The target is the ribonuclease P protein component from Gordonia.

Target sequence: MNAQQTSRRLVRGDFGRTIKSGARVGSRDLTIHFLRVGSAWPDAAGVRKDVALVGGPWFGLIVSKAVGNSVVRHTVARRLRAAFAYLCDSVDLGETYVVIRARPSAATASSLELGKQLVQALKKMESR

Starting minibinder: SPEERAAIDAHDALLSRLQIAVQKVHFSAASPEEKARRKARIVEELGREFGELARKYPDSPLLEVWRKEFRFIASD

Computed backbone of the complex, before any changes:
């Protein structure tokens, strides 16, 4: 991982935690998981050892072979990175882990369409 | 190879810049006419850079893939 991805990329343990414990929201082309960082993160000791290193939001992408070949998957990942950047510019996510899973239909979605879906997914998550 | 990895990284960075810039225009409060003007300027500027990258990495098997994606973003 390069230094620029550290502020926006999940480490492996946080991927699993976000999928397992986060709020799950579906859209046409995506499944999205949101997990808020609490004051006692990552454990009950209340010491947030990772706060100074990463201020959130953090995100990870899951673009499986079901989406397409390696060229298609790279294209989808690029579109999703741009869509997530728009989400971060549009709303304050705070200290939130986000995992974005592409459905096979994401292969034909524009970054604009994916960005709209991310905004709507966040609104759905927050309205509960 | 190192040369192909450099080509991939450079084109990915340029396409990402294009996608973000076009997306920001789409969501701005500007009039449709001003949005079209801003998008056209972005496409023109990054199109010149795209041409330079294509000439720098002329043997990449992915050139047509990147060219098609550029057009897809520009038409969006």
């Amino acid at each position: 991982m390069n230094a620029q991805q550290t502020s926006r990329r999940l480490v492996r343990g946080d991927f699993g935690r976000t999928i397992k414990s986060g709020a799950r929201v579906g859209s046409r082309d995506l499944t999205i998981h949101f997990l808020r960082v609490g004051s006692a993160w990552p454990d009950a000791a209340g010491v947030r050892k990772d706060v100074a290193l990463v201020g959130g939001p953090w995100f990870g992408l899951i673009v499986s072979k079901a989406v397409g070949n390696s060229v298609v998957r790279h294209t989808v990942a690029r579109r999703l990175r741009a869509a997530f950047a728009y989400l971060c510019d549009s709303v304050d996510l705070g200290e939130t882990y986000v995992v974005i899973r592409a459905r096979p239909s994401a292969a034909t979605a524009s970054s604009l369409e994916l960005g709209k879906q991310l905004v709507q997914a966040l609104k759905k998550m927050e309205s509960r | 190879s190192p040369e192909e990895r450099a080509a991939i990284d450079a084109h990915d960075a340029l396409l990402s810049r294009l996608q973000i810039a076009v997306q920001k225009v789409h969501f701005s409060a500007a009039s449709p006419e001003e949005k079209a003007r801003r998008k056209a300027r972005i496409v023109e500027e990054l199109g010149r850079e795209f041409g330079e990258l294509a000439r720098k990495y002329p043997d990449s098997p992915l050139l047509e893939v990147w060219r098609k994606e550029f057009r897809f973003i520009a038409s969006d």

All structures here are models, and the effects on binding are estimated from them without any experimental test.

## Design 1: D12T, Q19A, F27R

What happens when the binder's first helix takes D12T, Q19A and F27R, giving up an acid, an amide and an aromatic ring? The starting design, our reference, has no reliable placement on the target, so we cannot say what these residues touch.

Computed binding goes down. The edited binder finds no clear site either, and the loss cannot be traced to any one edit.

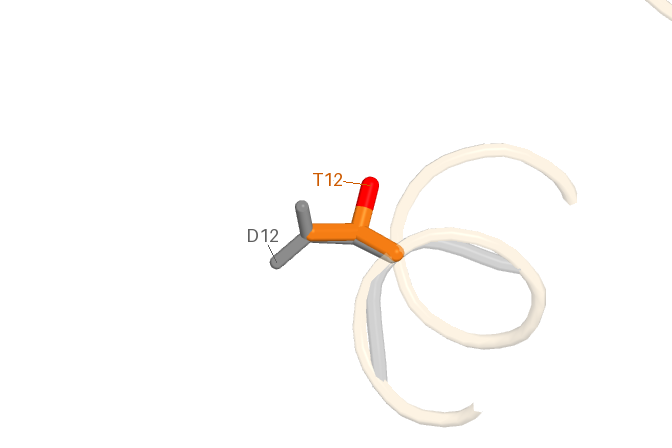
D12T, with the old binder laid onto the new pose, the old side chain gray and the new one orange; target residues, blue in close-ups, are too distant to appear here. Dashes in these pictures mark polar contacts in a single prediction; the text follows the consensus of the predictions, so the two can differ.

## Design 2: D12Q, H26R, F27R

Does a more positive first helix suit this target? D12Q removes a negative charge, while H26R and F27R put two arginines side by side.

Predicted affinity falls, and the pose remains uncertain. The target is itself rich in arginine, so charge repulsion is a plausible cause, though there are no dependable contacts to confirm it.

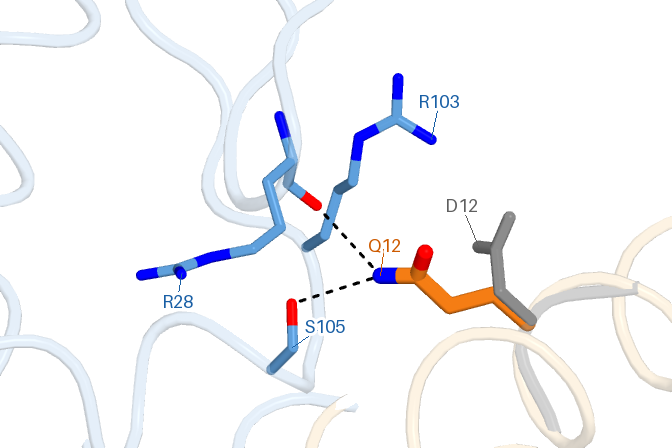
D12Q with target R28, R103 and S105, the old binder overlaid on the new pose.

## Design 3: I8L, L15K, F72H

Suppose three hydrophobic side chains change together: I8L and L15K in the binder's first helix, and F72H in its third. Which way does the prediction move when the first changes shape and the other two become more polar?

The combination is predicted to diminish binding. Added positive charge or lost nonpolar surface could be responsible, but without a settled complex both are guesses.

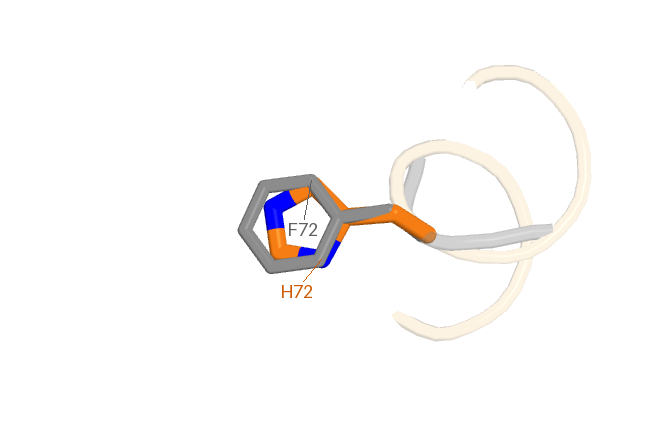
F72H in an overlay of the old binder on the new pose, with no target residue near enough to draw.

## Design 4: Q19H, F27W, E69M

How does the binder fare with new rings on its first helix, Q19H and F27W, and an acid on its third traded for a flexible nonpolar chain, E69M?

It falls below the reference in computed binding. No trustworthy interface emerges to explain why, and the three effects cannot be separated.

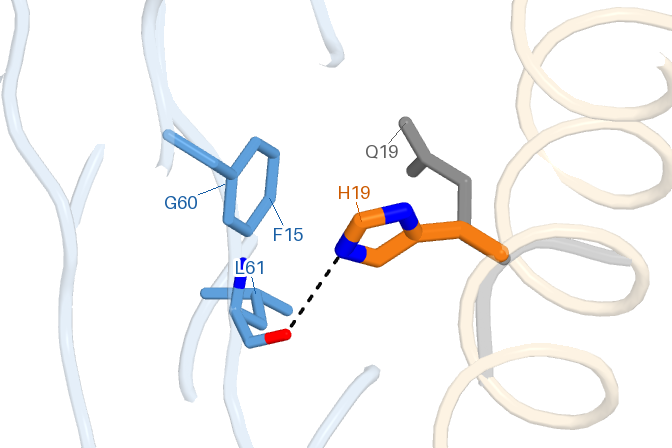
Q19H with target F15, G60 and L61, the old binder superimposed on the new pose.

## Design 5: I8P

What does a single proline do? I8P replaces a branched hydrophobic residue, with no established target partner, early in the binder's first helix.

Predicted affinity drops, and the binder still lacks a definite site. Proline has no backbone amide hydrogen to donate and tends to bend helices, so the cost may lie in the binder's own fold.

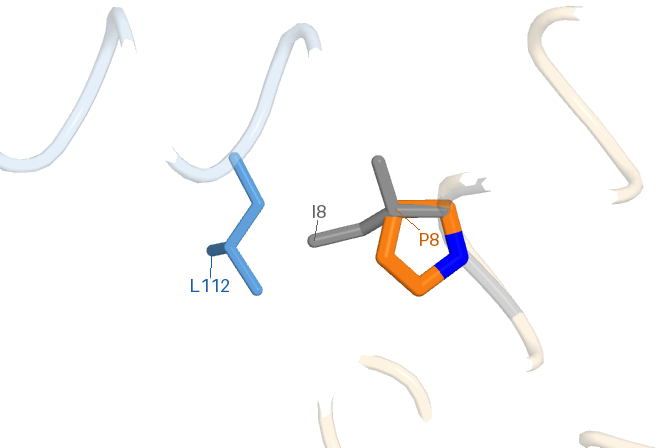
I8P with target L112, the old binder laid onto the new pose.

## Design 6: D12S

Binder D12 has so far changed only alongside other residues. What does D12S do alone, putting a small neutral hydroxyl in place of the carboxylate?

This edit is predicted to diminish binding. The pose is too uncertain to identify a lost contact, but the result suggests that a negative charge here is useful against so basic a target.

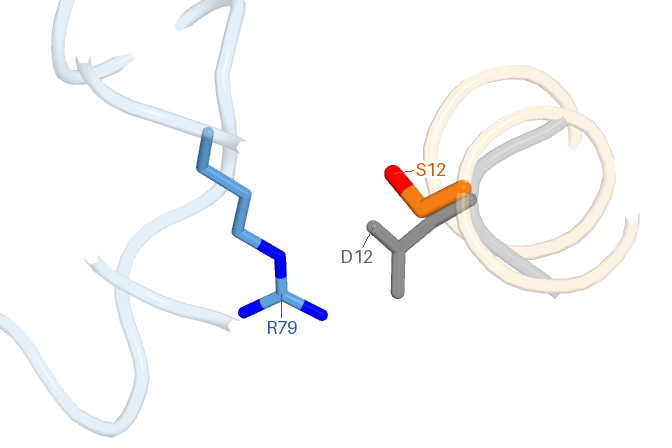
D12S with target R79, the old binder overlaid on the new pose.

## Design 7: K24L

And if a positive charge is removed? K24L exchanges a lysine on the binder's first helix, its partners unknown, for a nonpolar leucine.

Computed binding goes down, with the placement unresolved. Net charge is evidently an incomplete guide. Perhaps this position benefits from a side chain with a polar tip, which leucine lacks.

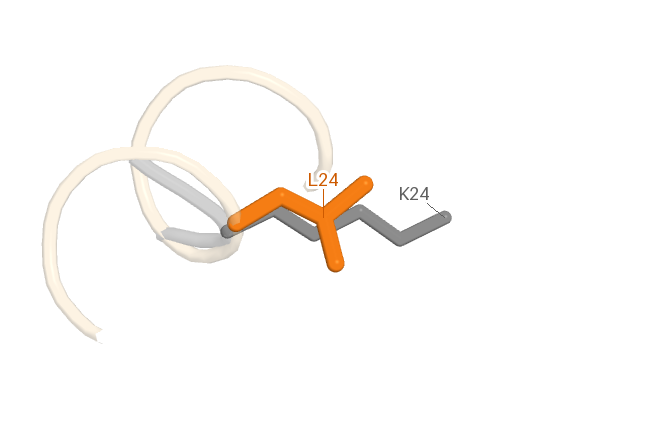
K24L in an overlay of the old binder on the new pose, with no target residue within drawing distance.

## Design 8: L15Q, Q19Y, H26S

Where do L15Q, Q19Y and H26S take us? Along the binder's first helix, they turn a leucine polar, install an aromatic ring one turn later, and shrink a histidine.

Predicted affinity falls relative to the reference. Neither version docks convincingly, so the contacts offer no explanation.

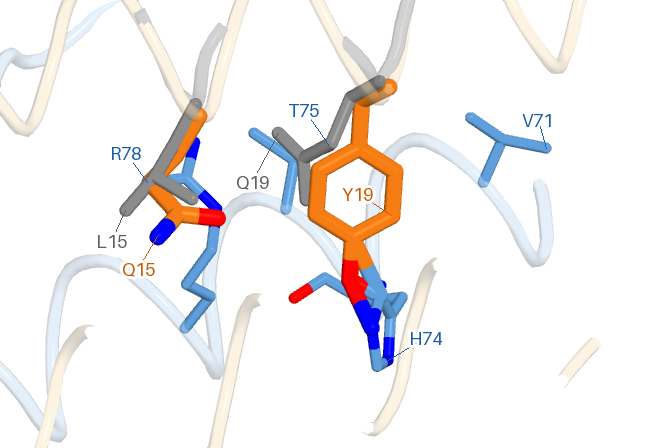
Q19Y and L15Q with target V71, H74, T75 and R78, the old binder superimposed on the new pose.

## Design 9: D12E

Does the length of the acid at binder position 12 matter? D12E keeps the carboxylate and moves it one carbon farther out.

Computed binding is essentially unchanged, and the pose stays in doubt. Glutamate is tolerated, whereas every design with a neutral residue here does worse, which suggests that charge matters more than reach. The starting design remains the reference.

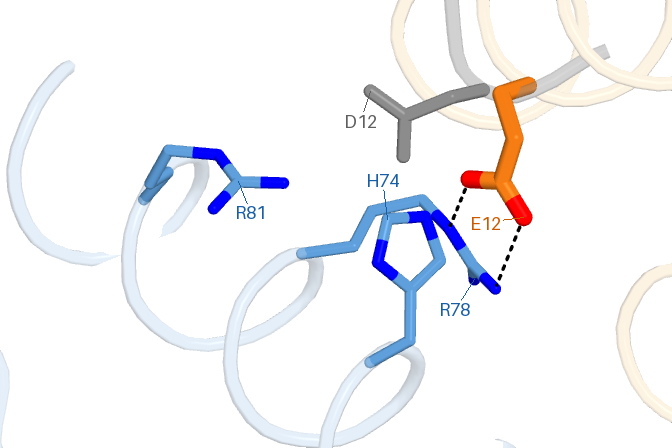
D12E with target H74, R78 and R81.

## Design 10: L15Y, W66M, E69D

What if aromatic bulk moves from one binder helix to another? L15Y adds a ring to the first, while W66M removes one from the third and E69D shortens a nearby acid.

Together they lower predicted affinity. Altered packing between the binder's helices is one possibility, but no reliable complex is available to show the cause.

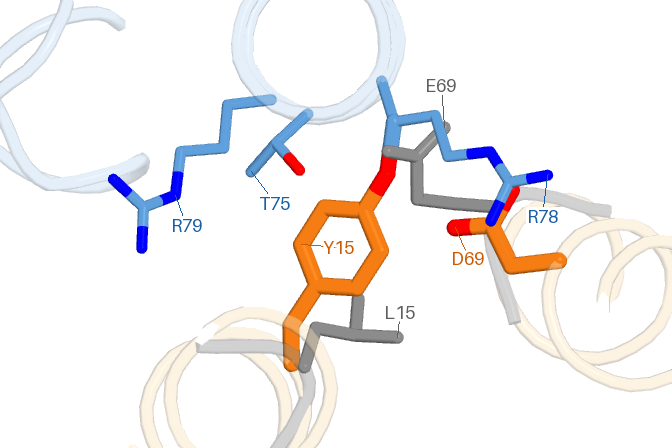
L15Y and E69D with target T75, R78 and R79, the old binder laid onto the new pose.

## Design 11: Q23W

Binder Q23 is a polar residue on the first helix with no assignable target contact. What comes of Q23W, which puts a broad, mostly hydrophobic ring system there?

Predicted affinity rises sharply, and the binder now takes a well-defined position. W23 rests against target A83, Y86, S111, L112 and G115. The small alanine and glycine probably leave a hollow between two target helices, edged by tyrosine and leucine, that a large nonpolar group fills better than glutamine can. Q23W is carried forward, and this design becomes the reference.

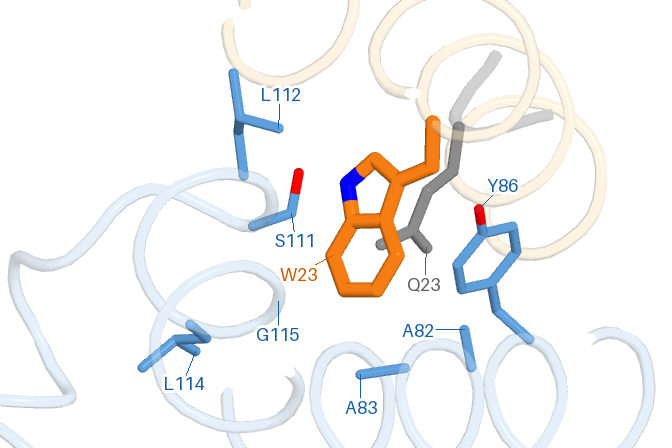
Q23W with target A82, A83, Y86, S111, L112, L114 and G115.

## Design 12: W66F

Binder W66, in the third helix, makes no consistent contact with the target. Does reducing it to a single ring with W66F affect the complex?

Computed binding holds about level. F66 does not engage the target either, which probably explains the tolerance. Elsewhere, binder H26 loses its packing against target K116, and binder D76 its hydrogen bond to the backbone of target L112, at no evident cost. The reference keeps W66.

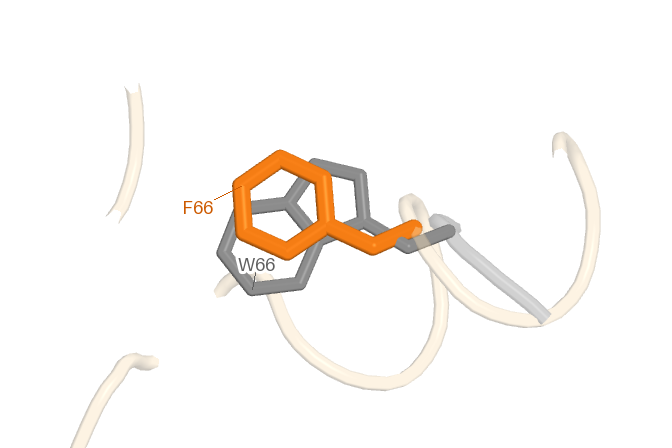
W66F, with no target residue close enough to show.

## Design 13: I8T

Binder I8 only grazes target H74. What follows from I8T, which keeps a branched side chain but makes it smaller and more polar?

Predicted affinity hardly moves. T8 brushes the same histidine, so this position seems to contribute little direct contact. Packing of binder Q19 against target R79, and of binder H26 against target K116, also drops away. The reference stays as it is.

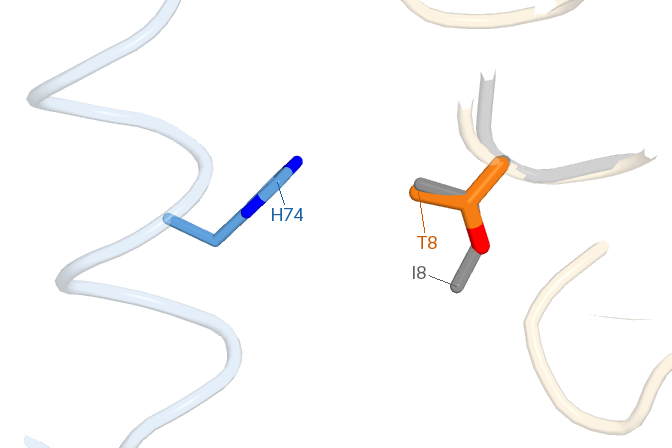
I8T with target H74.

## Design 14: I8T, W23M, F72E

What happens when I8T is joined by W23M and F72E? In the reference, I8 skims target H74, W23 lies against target A83, Y86, S111, L112 and G115, and F72 on the third helix leans on target R79, A109 and S110.

The trio is predicted to boost binding. M23 retains contact with target A83, Y86 and G115. E72 forms a salt bridge with target R79, sits against S110, and hydrogen-bonds to both the backbone and side chain of S111. T8 still only brushes target H74. Elsewhere, binder K24 gains a salt bridge with target D89, and binder E69 gains packing and a hydrogen bond with target T75.

Flexible methionine may let the helices settle differently while keeping the hollow filled, and glutamate may suit its polar surroundings better than phenylalanine. Since I8T alone makes little difference, the gain probably comes from one or both of the other edits, but neither is tested alone. All three enter the new reference.

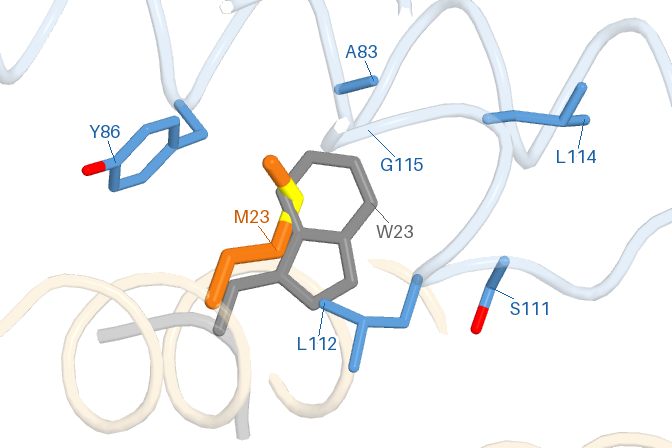
W23M with target A83, Y86, S111, L112, L114 and G115.

## Design 15: K24Y, L62K, E72G

Binder K24 lies against target Y86 and pairs with D89, binder L62 just reaches target V71, and binder E72 engages target R79, S110 and S111. What is the net effect of K24Y, L62K and E72G?

Computed binding stays about the same. Y24 keeps the contact with target Y86 and hydrogen-bonds to D89, consistent with a preference for a polar tip here. K62 and G72 make no lasting target contact, and binder E69 lets go of target T75. Either tyrosine offsets these losses, or the E72 network matters less than its appearance suggests. None of these edits is kept.

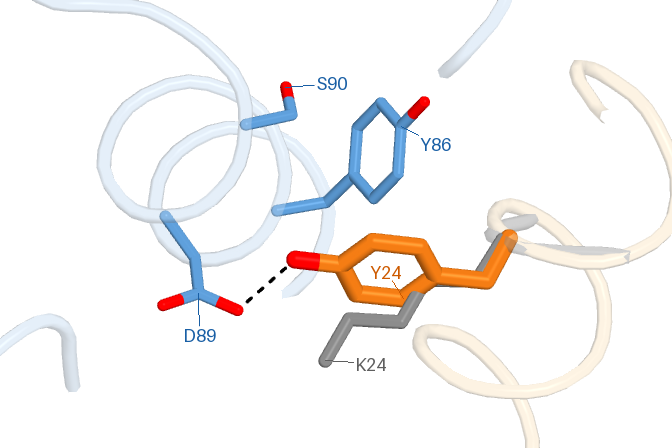
K24Y with target Y86, D89 and S90.

## Design 16: L15E, S16W, H26D

How does the interface respond to two acids and a tryptophan, L15E, S16W and H26D? On the binder's first helix, L15 rests on target R78, S16 hydrogen-bonds to that arginine, and H26 touches target L112 and K116.

Predicted affinity falls steeply, and the binder no longer has a dependable pose. Acids near arginine and lysine might look attractive, but they may sacrifice packing against the long hydrocarbon stems of those side chains. Tryptophan may also be too large for the space serine occupies. The edits cannot be judged individually, and all are discarded.

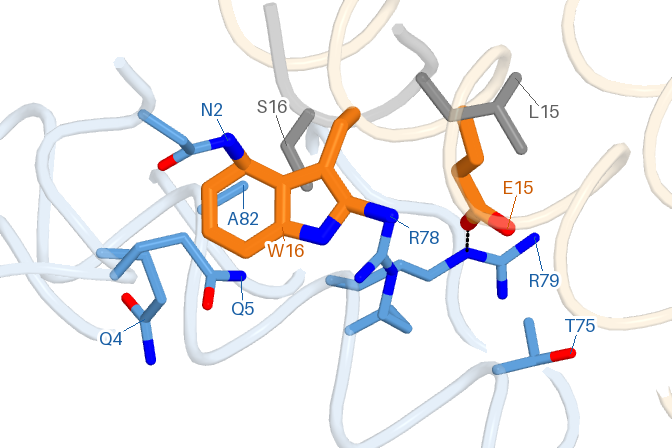
S16W and L15E with target residues including T75, R78, R79 and A82.

## What this target wants from a binder

Design 14 is the best overall, with a confidently modeled interface and far higher predicted affinity than the start, from which it differs by I8T, Q23M and F72E.

Final sequence: SPEERAATDAHDALLSRLQIAVMKVHFSAASPEEKARRKARIVEELGREFGELARKYPDSPLLEVWRKEFREIASD

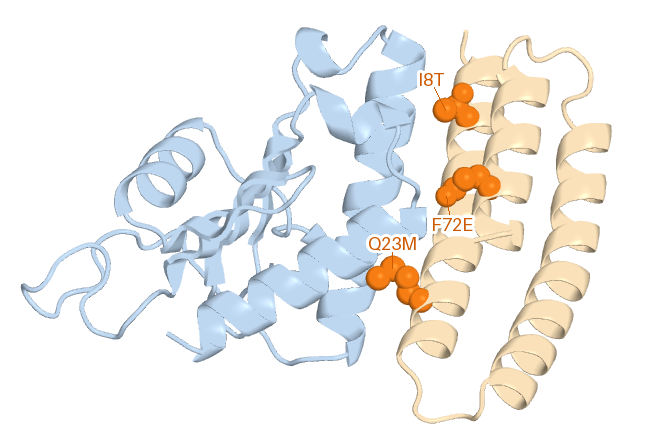
The whole final complex, with the target pale blue, the binder pale orange, and side chains that differ from the start as orange spheres.

Above all, the predictions favor a sizable hydrophobic side chain at binder position 23, against target A83, Y86 and G115. Tryptophan and methionine both serve. Binder I20 and F27 extend this patch around target Y86, while binder H26 covers target L112 and K116. Position 24 appears to suit a residue that can both lie against target Y86 and offer a polar group to D89, as lysine and tyrosine do.

Around target R78, the models favor a mix of packing and polar bonds. Binder L15 rests on it, S16 and Q19 hydrogen-bond to it, and E69 supplies a salt bridge. An acid is preferred at binder position 12, where aspartate touches target R78 and hydrogen-bonds to H74. Glutamate at binder position 72 complements target R79 and S111, though it is not shown to be essential.

The predictions argue against proline at binder position 8, serine at 12 and leucine at 24. On the less specific evidence of combined edits, they also discourage adding positive charge along the first helix, or replacing its close-fitting residues at 15, 16 and 26 with acids and much bulkier groups.